# An antibody Fv against a helical face of a MerR regulator

The target, a MerR family transcriptional regulator from *Helicobacter rodentium*, presented helices on which hydrophobic side chains lay among charged and polar ones. A binder had to cover the former without burying the latter unpaired.

Target sequence: MTYTILEAEHKSGIPSRKIRFWLDKGLFPNIYKDKNGVRLFNQKDIDWLCWINLYRELGMSIKELKYYKDLCEKGDDTLRERLKIIQAQKKKNLAQLAKAQENIAM

Starting Fv: VH: EVQLLESGGGLVQPGGSLRLSCAASGFPFDLYLMNWVRQAPGKGLEWVSSIDVDGSSTYYADSLKGRFTISRDNSKNTLYLQMNSLRAEDTAVYYCARVAQPALDIWGQGTLVTVSS VL: QSVLTQPPSASGTPGQRVTISCTGTSSLTSSTSQVSWYQQLPGTAPKLLIYGNFMRPSGVPNRFSGSKSGTSASLAISGLRSEDFADYYCGTSNLLNDRVVFGGGTRLEIK

Co-folded model of the target and the binder:
């Protein structure tokens, strides 16, 4: 099953302009285009779209996301490296949370 | 092929202790967060605890008040739950579950713990 | 502090569509929180039905769908079948602290 950008917006709740921005930044290097040049998202692309939105909110850069996607394309041999990337981002976010809590308690 | 098998449940008196085990197979155990979830007879699901891939971070439901300890031995592909100072309200089926971003995608069949005089 | 509220029961007839709600405040409004749905058939362990608010694991029929808006999430089941008789739980988790909250569950009856 495939989805246009508008169908992906409806399904994910992510605005179409944000989806187009990430397409333009190369976060979907293997996106399928039909004979009319229309970009079509499969279910894995929708999963990746939601993953991008989540980790962008957590502060992951476009460069980091592209690297992570490249690792995903290489299959299971990169699972441990991908885990390290996610753990590093979680550590950053927990440190930011602890700092914010300390500031509020002042 | 992916399997989780709980063991160590049984009948125990109030104030007693039990250690539950969950044997994992068919996946790289050391790459996944793991949870314990329990379900009292006729009741809903209650999250008990979570543990990070290397055991460095653990989280517990507030209702447990430090009576339970989650741990893992990645060399044995095994998750543990040490339950101390058991109470009647701890009577439940205890499930282990694998975390996949961040849903609980694989569940064991559970082991029954009964706390009764 | 987070609570997820579900109706304790729902019902429908074969072929109809039913929606089960899951309502919370802080646990559903966070951008780092995601909703999942679990099906528990009588006498069995729960199974993952929906993750990431609306995504289906492999093997889950497309007649199951999920959505999230504001403080509410929904599981929709279309084309109801007798085998859909089960308890359904919503759950949320937060990527930062790995805590999980479950709703109270909804028993779906097929009449």
């Amino acid at each position: 099953m495939t989805y246009t950008i508008l169908e992906a917006e409806h399904k994910s709740g992510i605005p179409s302009r944000k989806i187009r921005f990430w397409l333009d930044k190369g976060l979907f290097p293997n996106i399928y285009k039909d004979k009319n040049g229309v970009r079509l998202f499969n279910q894995k692309d929708i999963d990746w779209l939601c993953w991008i939105n989540l980790y962008r909110e957590l502060g992951m850069s476009i460069k980091e996301l592209k690297y992570y996607k490249d690792l995903c394309e290489k299959g299971d041999d990169t699972l441990r490296e991908r885990l390290k990337i996610i753990q590093a981002q979680k550590k950053k976010n927990l440190a930011q949370l602890a700092k914010a809590q300390e500031n509020i308690a002042m | 092929e992916v399997q989780l098998l709980e063991s160590g449940g049984g009948l125990v008196q109030p104030g007693g202790s039990l250690r539950l085990s969950c044997a994992a197979s068919g996946f790289p155990f050391d790459l996944y967060l793991m949870n314990w979830v329990r379900q009292a007879p006729g009741k809903g699901l209650e999250w008990v605890s979570s543990i990070d891939v290397d055991g460095s971070s653990t989280y517990y439901a507030d209702s447990l008040k430090g009576r339970f300890t989650i741990s893992r031995d990645n060399s044995k592909n095994t998750l543990y739950l040490q339950m101390n100072s058991l109470r009647a309200e701890d009577t439940a089926v205890y499930y282990c579950a694998r975390v996949a971003q961040p849903a609980l995608d694989i569940w064991g069949q559970g082991t029954l713990v009964t706390v009764s005089s | 502090q987070s609570v997820l509220t579900q109706p304790p029961s729902a019902s429908g007839t074969p072929g109809q569509r039913v929606t089960i709600s899951c309502t919370g405040t802080s646990s559903l409004t966070s951008s780092t929180s995601q909703v999942s749905w679990y099906q528990q058939l009588p006498g069995t362990a729960p199974k993952l039905l929906i993750y990431g608010n609306f995504m289906r694991p492999s093997g889950v029929p497309n007649r199951f769908s999920g959505s999230k808006s504001g403080t509410s999430a929904s599981l929709a089941i279309s084309g109801l079948r007798s085998e859909d008789f089960a308890d359904y739980y919503c759950g949320t988790s937060n990527l930062l602290n790995d805590r999980v909250v479950f709703g109270g569950g909804t028993r779906l009856e097929i009449k």

All structures and binding effects were computed from modelled interfaces, and none was measured. Numbering is sequential along each chain, and residues without a heavy-chain or light-chain label belong to the target. The starting Fv was the first working design.

## The light-chain and heavy-chain flanks

For light-chain Y51L+L95V, predicted binding was on a par with the working design, which was kept. The framework tyrosine's hydrogen bond to target D47 disappeared, while valine retained the CDR-L3 contact with L54, suggesting that the bond was dispensable.

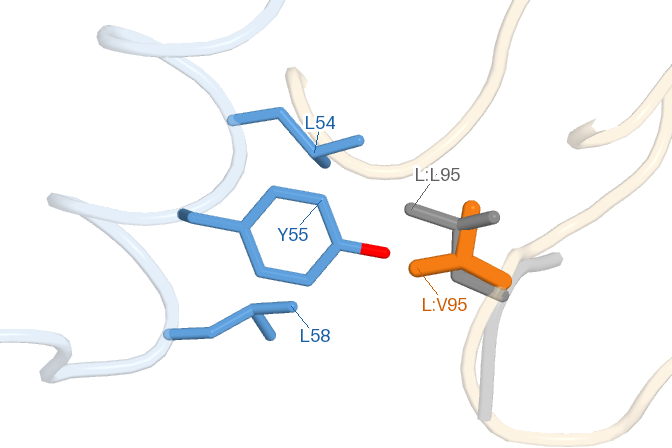
Light-chain L95V near target L54, Y55 and L58, with the old side chain gray, the new one orange and target residues blue. These views use one predicted model apiece and draw its polar contacts as dashes; some don't hold up in repeat predictions, and the text doesn't count them.

The predicted grip of heavy-chain D30V+L31I loosened sharply. In CDR-H1, the aspartate had formed a salt bridge with target R80, and the leucine had rested against L79, R80 and L83. Valine cannot pair with arginine, but the variant could not be placed reliably, leaving the cause uncertain.

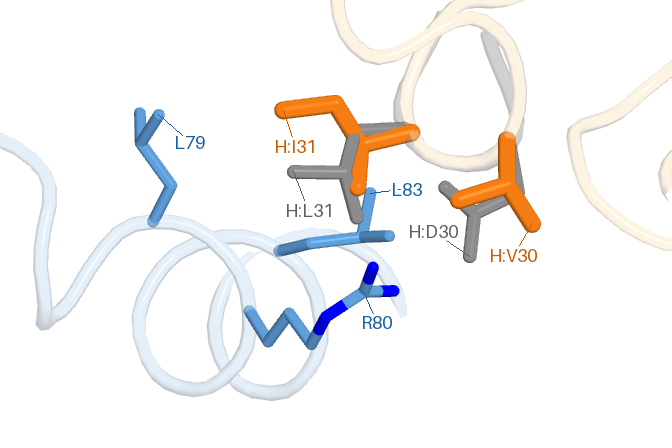
Heavy-chain D30V+L31I, overlaid on the earlier pose, beside target L79, R80 and L83.

Heavy-chain L31E + light-chain F54Y yielded a much looser predicted binder, again without a dependable pose. Glutamate would have brought charge between target L79 and L83, a plausible penalty, although the accompanying CDR-L2 mutation could not be excluded.

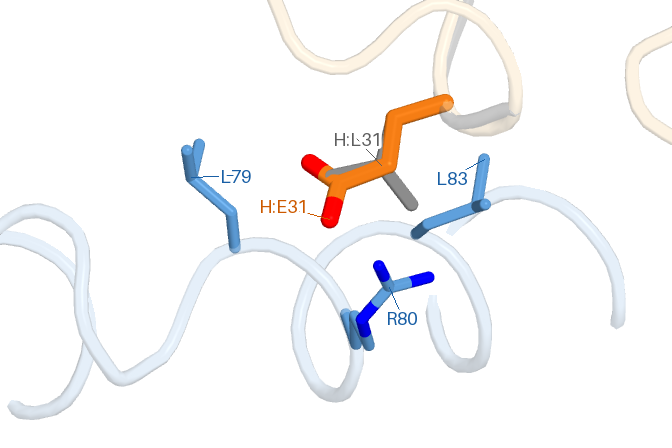
Heavy-chain L31E, overlaid on the earlier pose, beside target L79, R80 and L83.

Light-chain F54Y+L96W looked like a better binder in the model and became the working design. Tyrosine kept phenylalanine's contacts with target S12, I46 and C50, left K11, and hydrogen-bonded to the backbone of I46 and C50. Tryptophan kept L58 and exchanged N93 for I86 and K90. Either could have offset the loss of light-chain D98's salt bridge to K90.

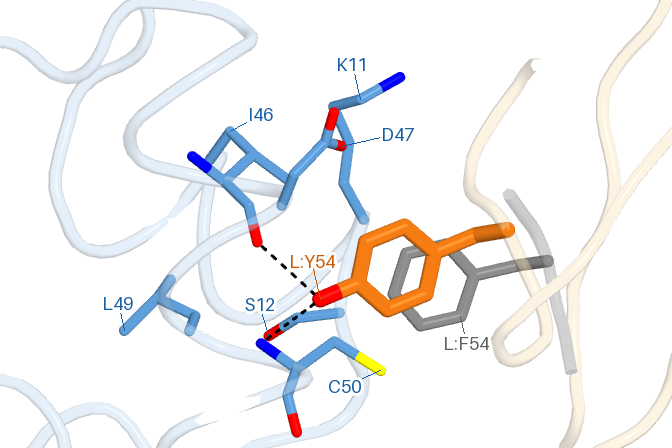
Light-chain F54Y among target K11, S12, I46, D47, L49 and C50.

## The surface around target C50 and W51

Light-chain Q34L+L95H brought a predicted gain in binding and was carried forward. In CDR-L1, glutamine had only grazed the target, whereas leucine settled against C50 and W51, a nonpolar surface that probably suited it better. Histidine kept Y55 and L58 and traded I86 for L54.

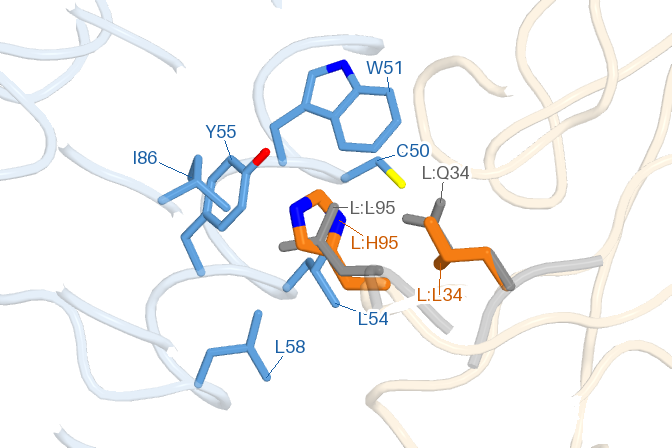
Light-chain Q34L+L95H with target C50, W51, L54, Y55, L58 and I86.

With heavy-chain Y59R + light-chain S31N, the modelled grip neither tightened nor loosened, and the working design stood. The CDR-H2 tyrosine had only brushed target K90, and arginine found no stable partner. Asparagine still touched E57 without serine's hydrogen bond, which apparently mattered little.

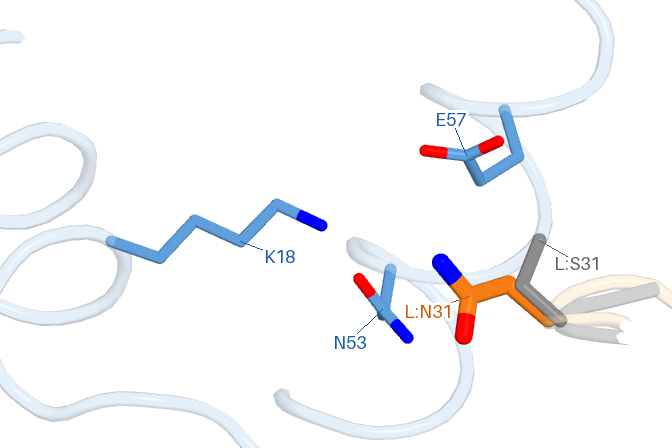
Light-chain S31N near target K18, N53 and E57.

Light-chain T32S+Y54F produced a far looser predicted binder. Serine gave up most of threonine's contact with target L54 and L58, and phenylalanine stayed in place without the backbone hydrogen bonds. A methyl and a hydroxyl were removed together, so their costs could not be separated.

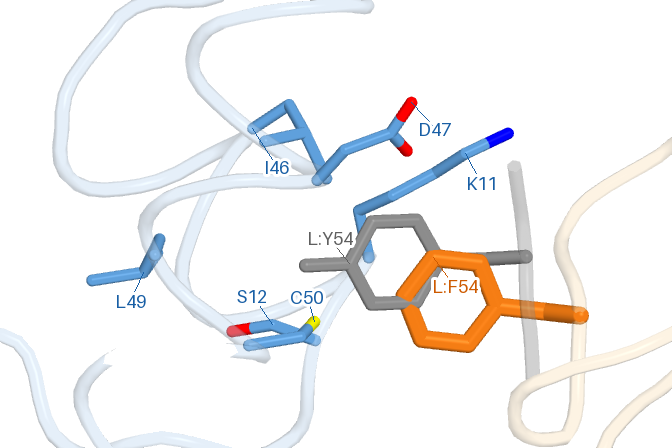
Light-chain Y54F among target K11, S12, I46, D47, L49 and C50.

Heavy-chain Q101N + light-chain M55I appeared to bind better in the model and was adopted. The CDR-H3 asparagine still met target W51, and the CDR-L2 isoleucine still met D47, C50 and W51. These unchanged contacts did not explain the gain.

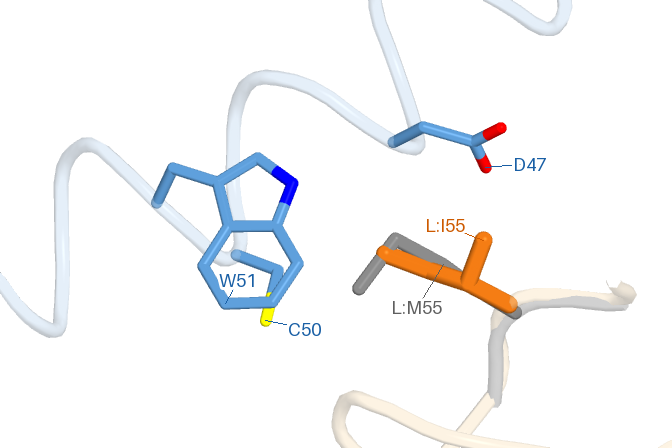
Light-chain M55I against target D47, C50 and W51.

## The CDR3 loops and their surroundings

For heavy-chain Y59N+P102F + light-chain V100T, the prediction was a gain over the working design, which it replaced. Proline had made no lasting contact, but phenylalanine reached target W51 and L54, plausibly covering more hydrophobic surface. Neither asparagine nor threonine engaged the target. Light-chain H95 meanwhile left L54 and Y55 for K90 and a hydrogen bond to N93.

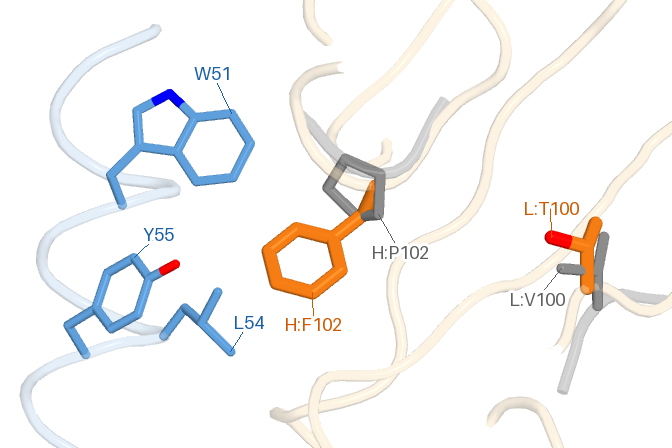
Heavy-chain P102F and light-chain V100T near target W51, L54 and Y55.

The predicted hold of light-chain W96T+D98W loosened, and the mutations were dropped. Tryptophan had by then spanned target N93, L94 and L97, whereas threonine merely skimmed K90. The new tryptophan found no partner to replace aspartate's salt bridge with K90, which the working design had regained. Light-chain H95 also lost its hydrogen bond.

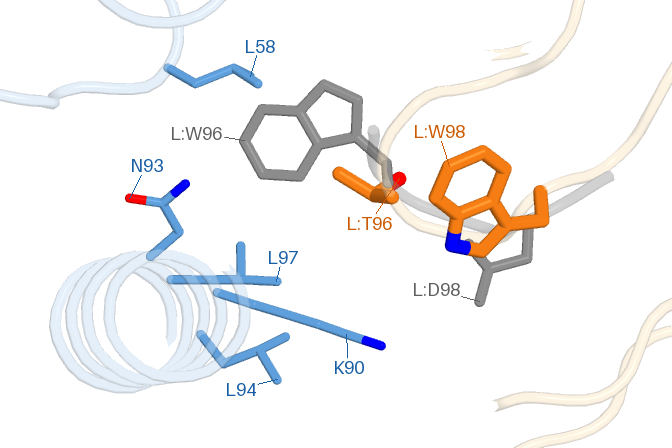
Light-chain W96T+D98W near target L58, K90, N93, L94 and L97.

Heavy-chain L31I + light-chain Y54V gave a much weaker predicted binder. Isoleucine preserved leucine's contacts, but valine touched only target K11, abandoning S12, I46, C50 and the backbone hydrogen bonds. Light-chain L34 and I55 also lost C50, making the missing tyrosine the likelier cause.

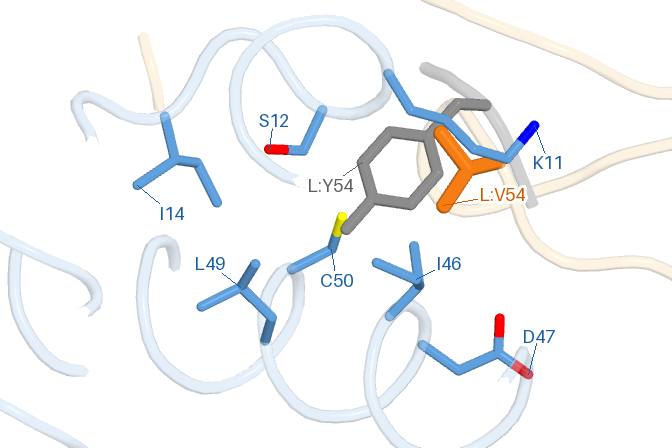
Light-chain Y54V among target K11, S12, I14, I46, D47, L49 and C50.

## The edges of the interface

Heavy-chain D52A + light-chain R56W+D98E looked like a worse binder in the model. Alanine lost a marginal contact with target Q87, tryptophan lay against K11 and Q43 where arginine had hardly reached, and glutamate kept the K90 salt bridge. However, light-chain H95 lost K90 and N93, and light-chain W96 left L97, perhaps because the longer acid disturbed CDR-L3.

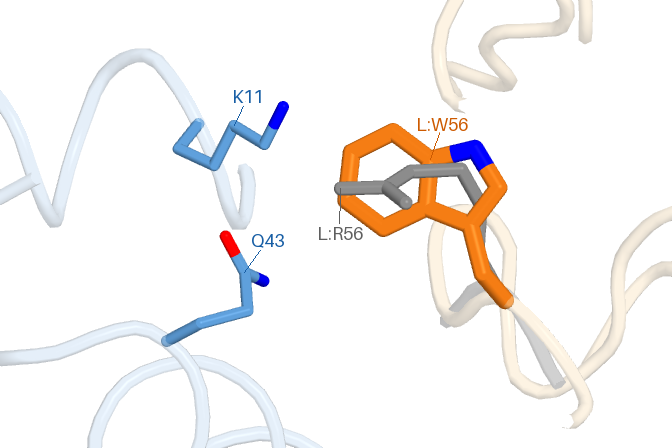
Light-chain R56W beside target K11 and Q43.

Predicted binding of heavy-chain L31F + light-chain T32L+Y54F fell far below the working design. The variant enlarged the side chains facing target L79/L83 and L54/L58 and removed the tyrosine hydroxyl. No trustworthy pose emerged to distinguish crowding from lost hydrogen bonding.

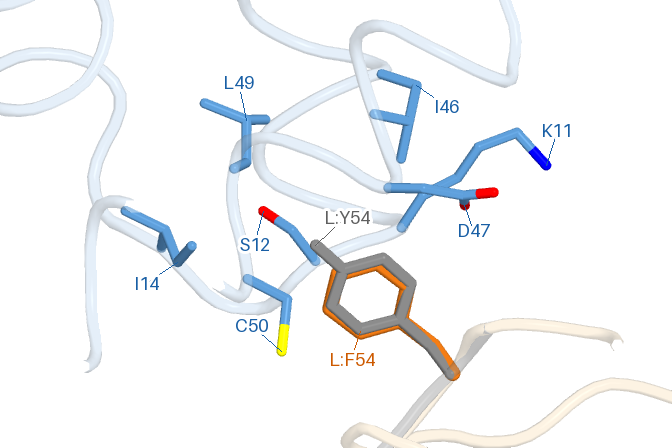
Light-chain Y54F, overlaid on the earlier pose, among target K11, S12, I14, I46, D47, L49 and C50.

The modelled grip of heavy-chain N101A + light-chain S31F+W96A slackened greatly, and the Fv shifted. The heavy-chain alanine lost target W51, as did heavy-chain F102. Phenylalanine lay against N93 and Q96 instead of serine's partner E57, and the light-chain alanine no longer reached L97. The new contacts apparently could not compensate.

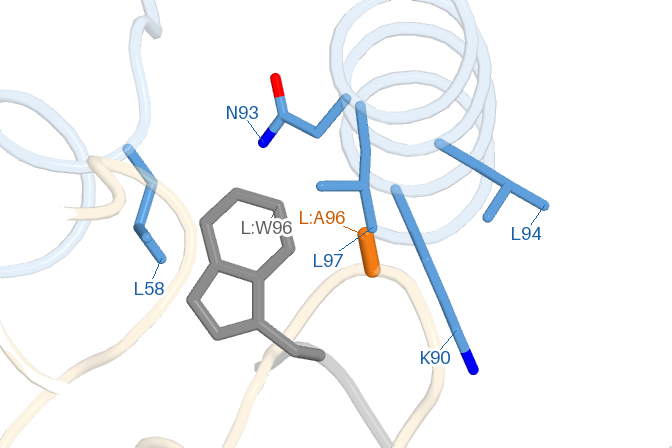
Light-chain W96A near target L58, K90, N93, L94 and L97.

Heavy-chain V53Y + light-chain G52Y+H95L yielded a far looser predicted binder. The heavy-chain tyrosine added target Q87 to L83, and the light-chain tyrosine hydrogen-bonded to the C50 backbone. Yet light-chain L34 lost C50 and W51, possibly crowded out, and the new leucine touched only L54, forfeiting histidine's bond to N93.

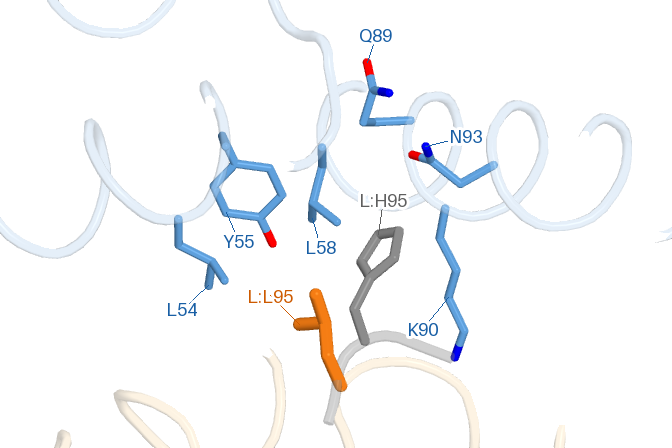
Light-chain H95L near target L54, Y55, L58, Q89, K90 and N93.

Light-chain Y54A+D98I came out as a much worse predicted binder. Alanine made no stable contact where tyrosine had engaged target S12, I46 and C50, and isoleucine only brushed L94 in place of the K90 salt bridge. Both losses probably contributed.

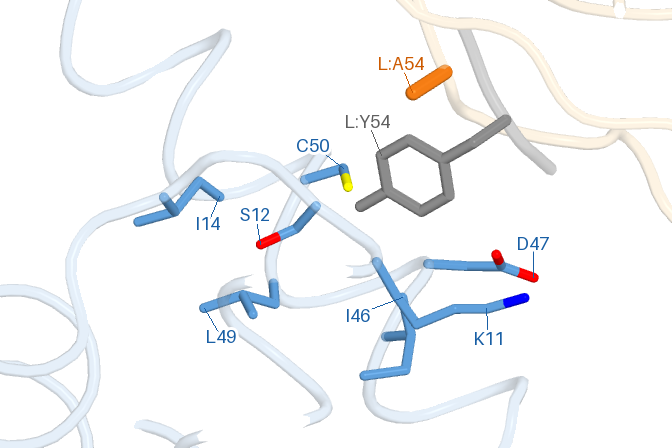
Light-chain Y54A among target K11, S12, I14, I46, D47, L49 and C50.

## What the site asked of a binder

The best design carried heavy-chain Y59N+Q101N+P102F and light-chain Q34L+F54Y+M55I+L95H+L96W+V100T. It had a confidently modelled interface and was predicted to bind far better than the starting Fv.

Final Fv: VH: EVQLLESGGGLVQPGGSLRLSCAASGFPFDLYLMNWVRQAPGKGLEWVSSIDVDGSSTNYADSLKGRFTISRDNSKNTLYLQMNSLRAEDTAVYYCARVANFALDIWGQGTLVTVSS VL: QSVLTQPPSASGTPGQRVTISCTGTSSLTSSTSLVSWYQQLPGTAPKLLIYGNYIRPSGVPNRFSGSKSGTSASLAISGLRSEDFADYYCGTSNHWNDRTVFGGGTRLEIK

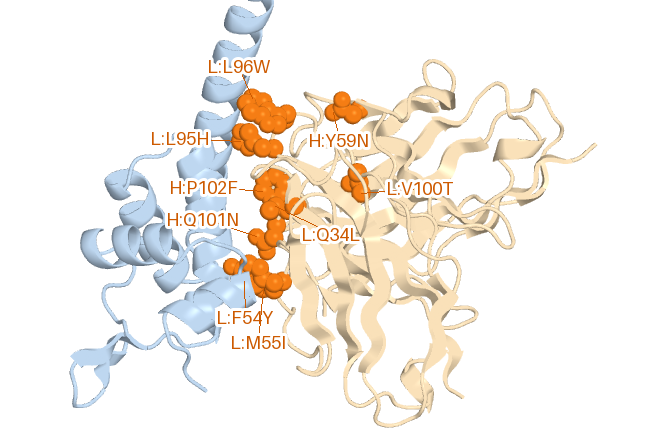
The final complex, with the target pale blue, the binder pale orange and side chains differing from the start as orange spheres.

No mutation was tested alone, so individual roles remained inferences. The predictions favored hydrophobic cover over target C50, W51 and L54, supplied by light-chain L34 and I55 and heavy-chain F102, with light-chain T32 against L54 and L58. They favored tyrosine at light-chain 54, combining ring contact with hydrogen bonds to the target backbone. In CDR-L3 they favored histidine at 95 to bond with target N93, a large aromatic at 96 to reach L94 and L97, and aspartate at 98 opposite K90. In CDR-H1 they favored keeping D30 opposite target R80 and L31 against L79 and L83.

The predictions disfavored variants that replaced light-chain Y54, shrank light-chain W96, removed the acids facing target R80 or K90, or put a bulky residue at light-chain 52. Added contacts did not appear to help when these pairings were lost.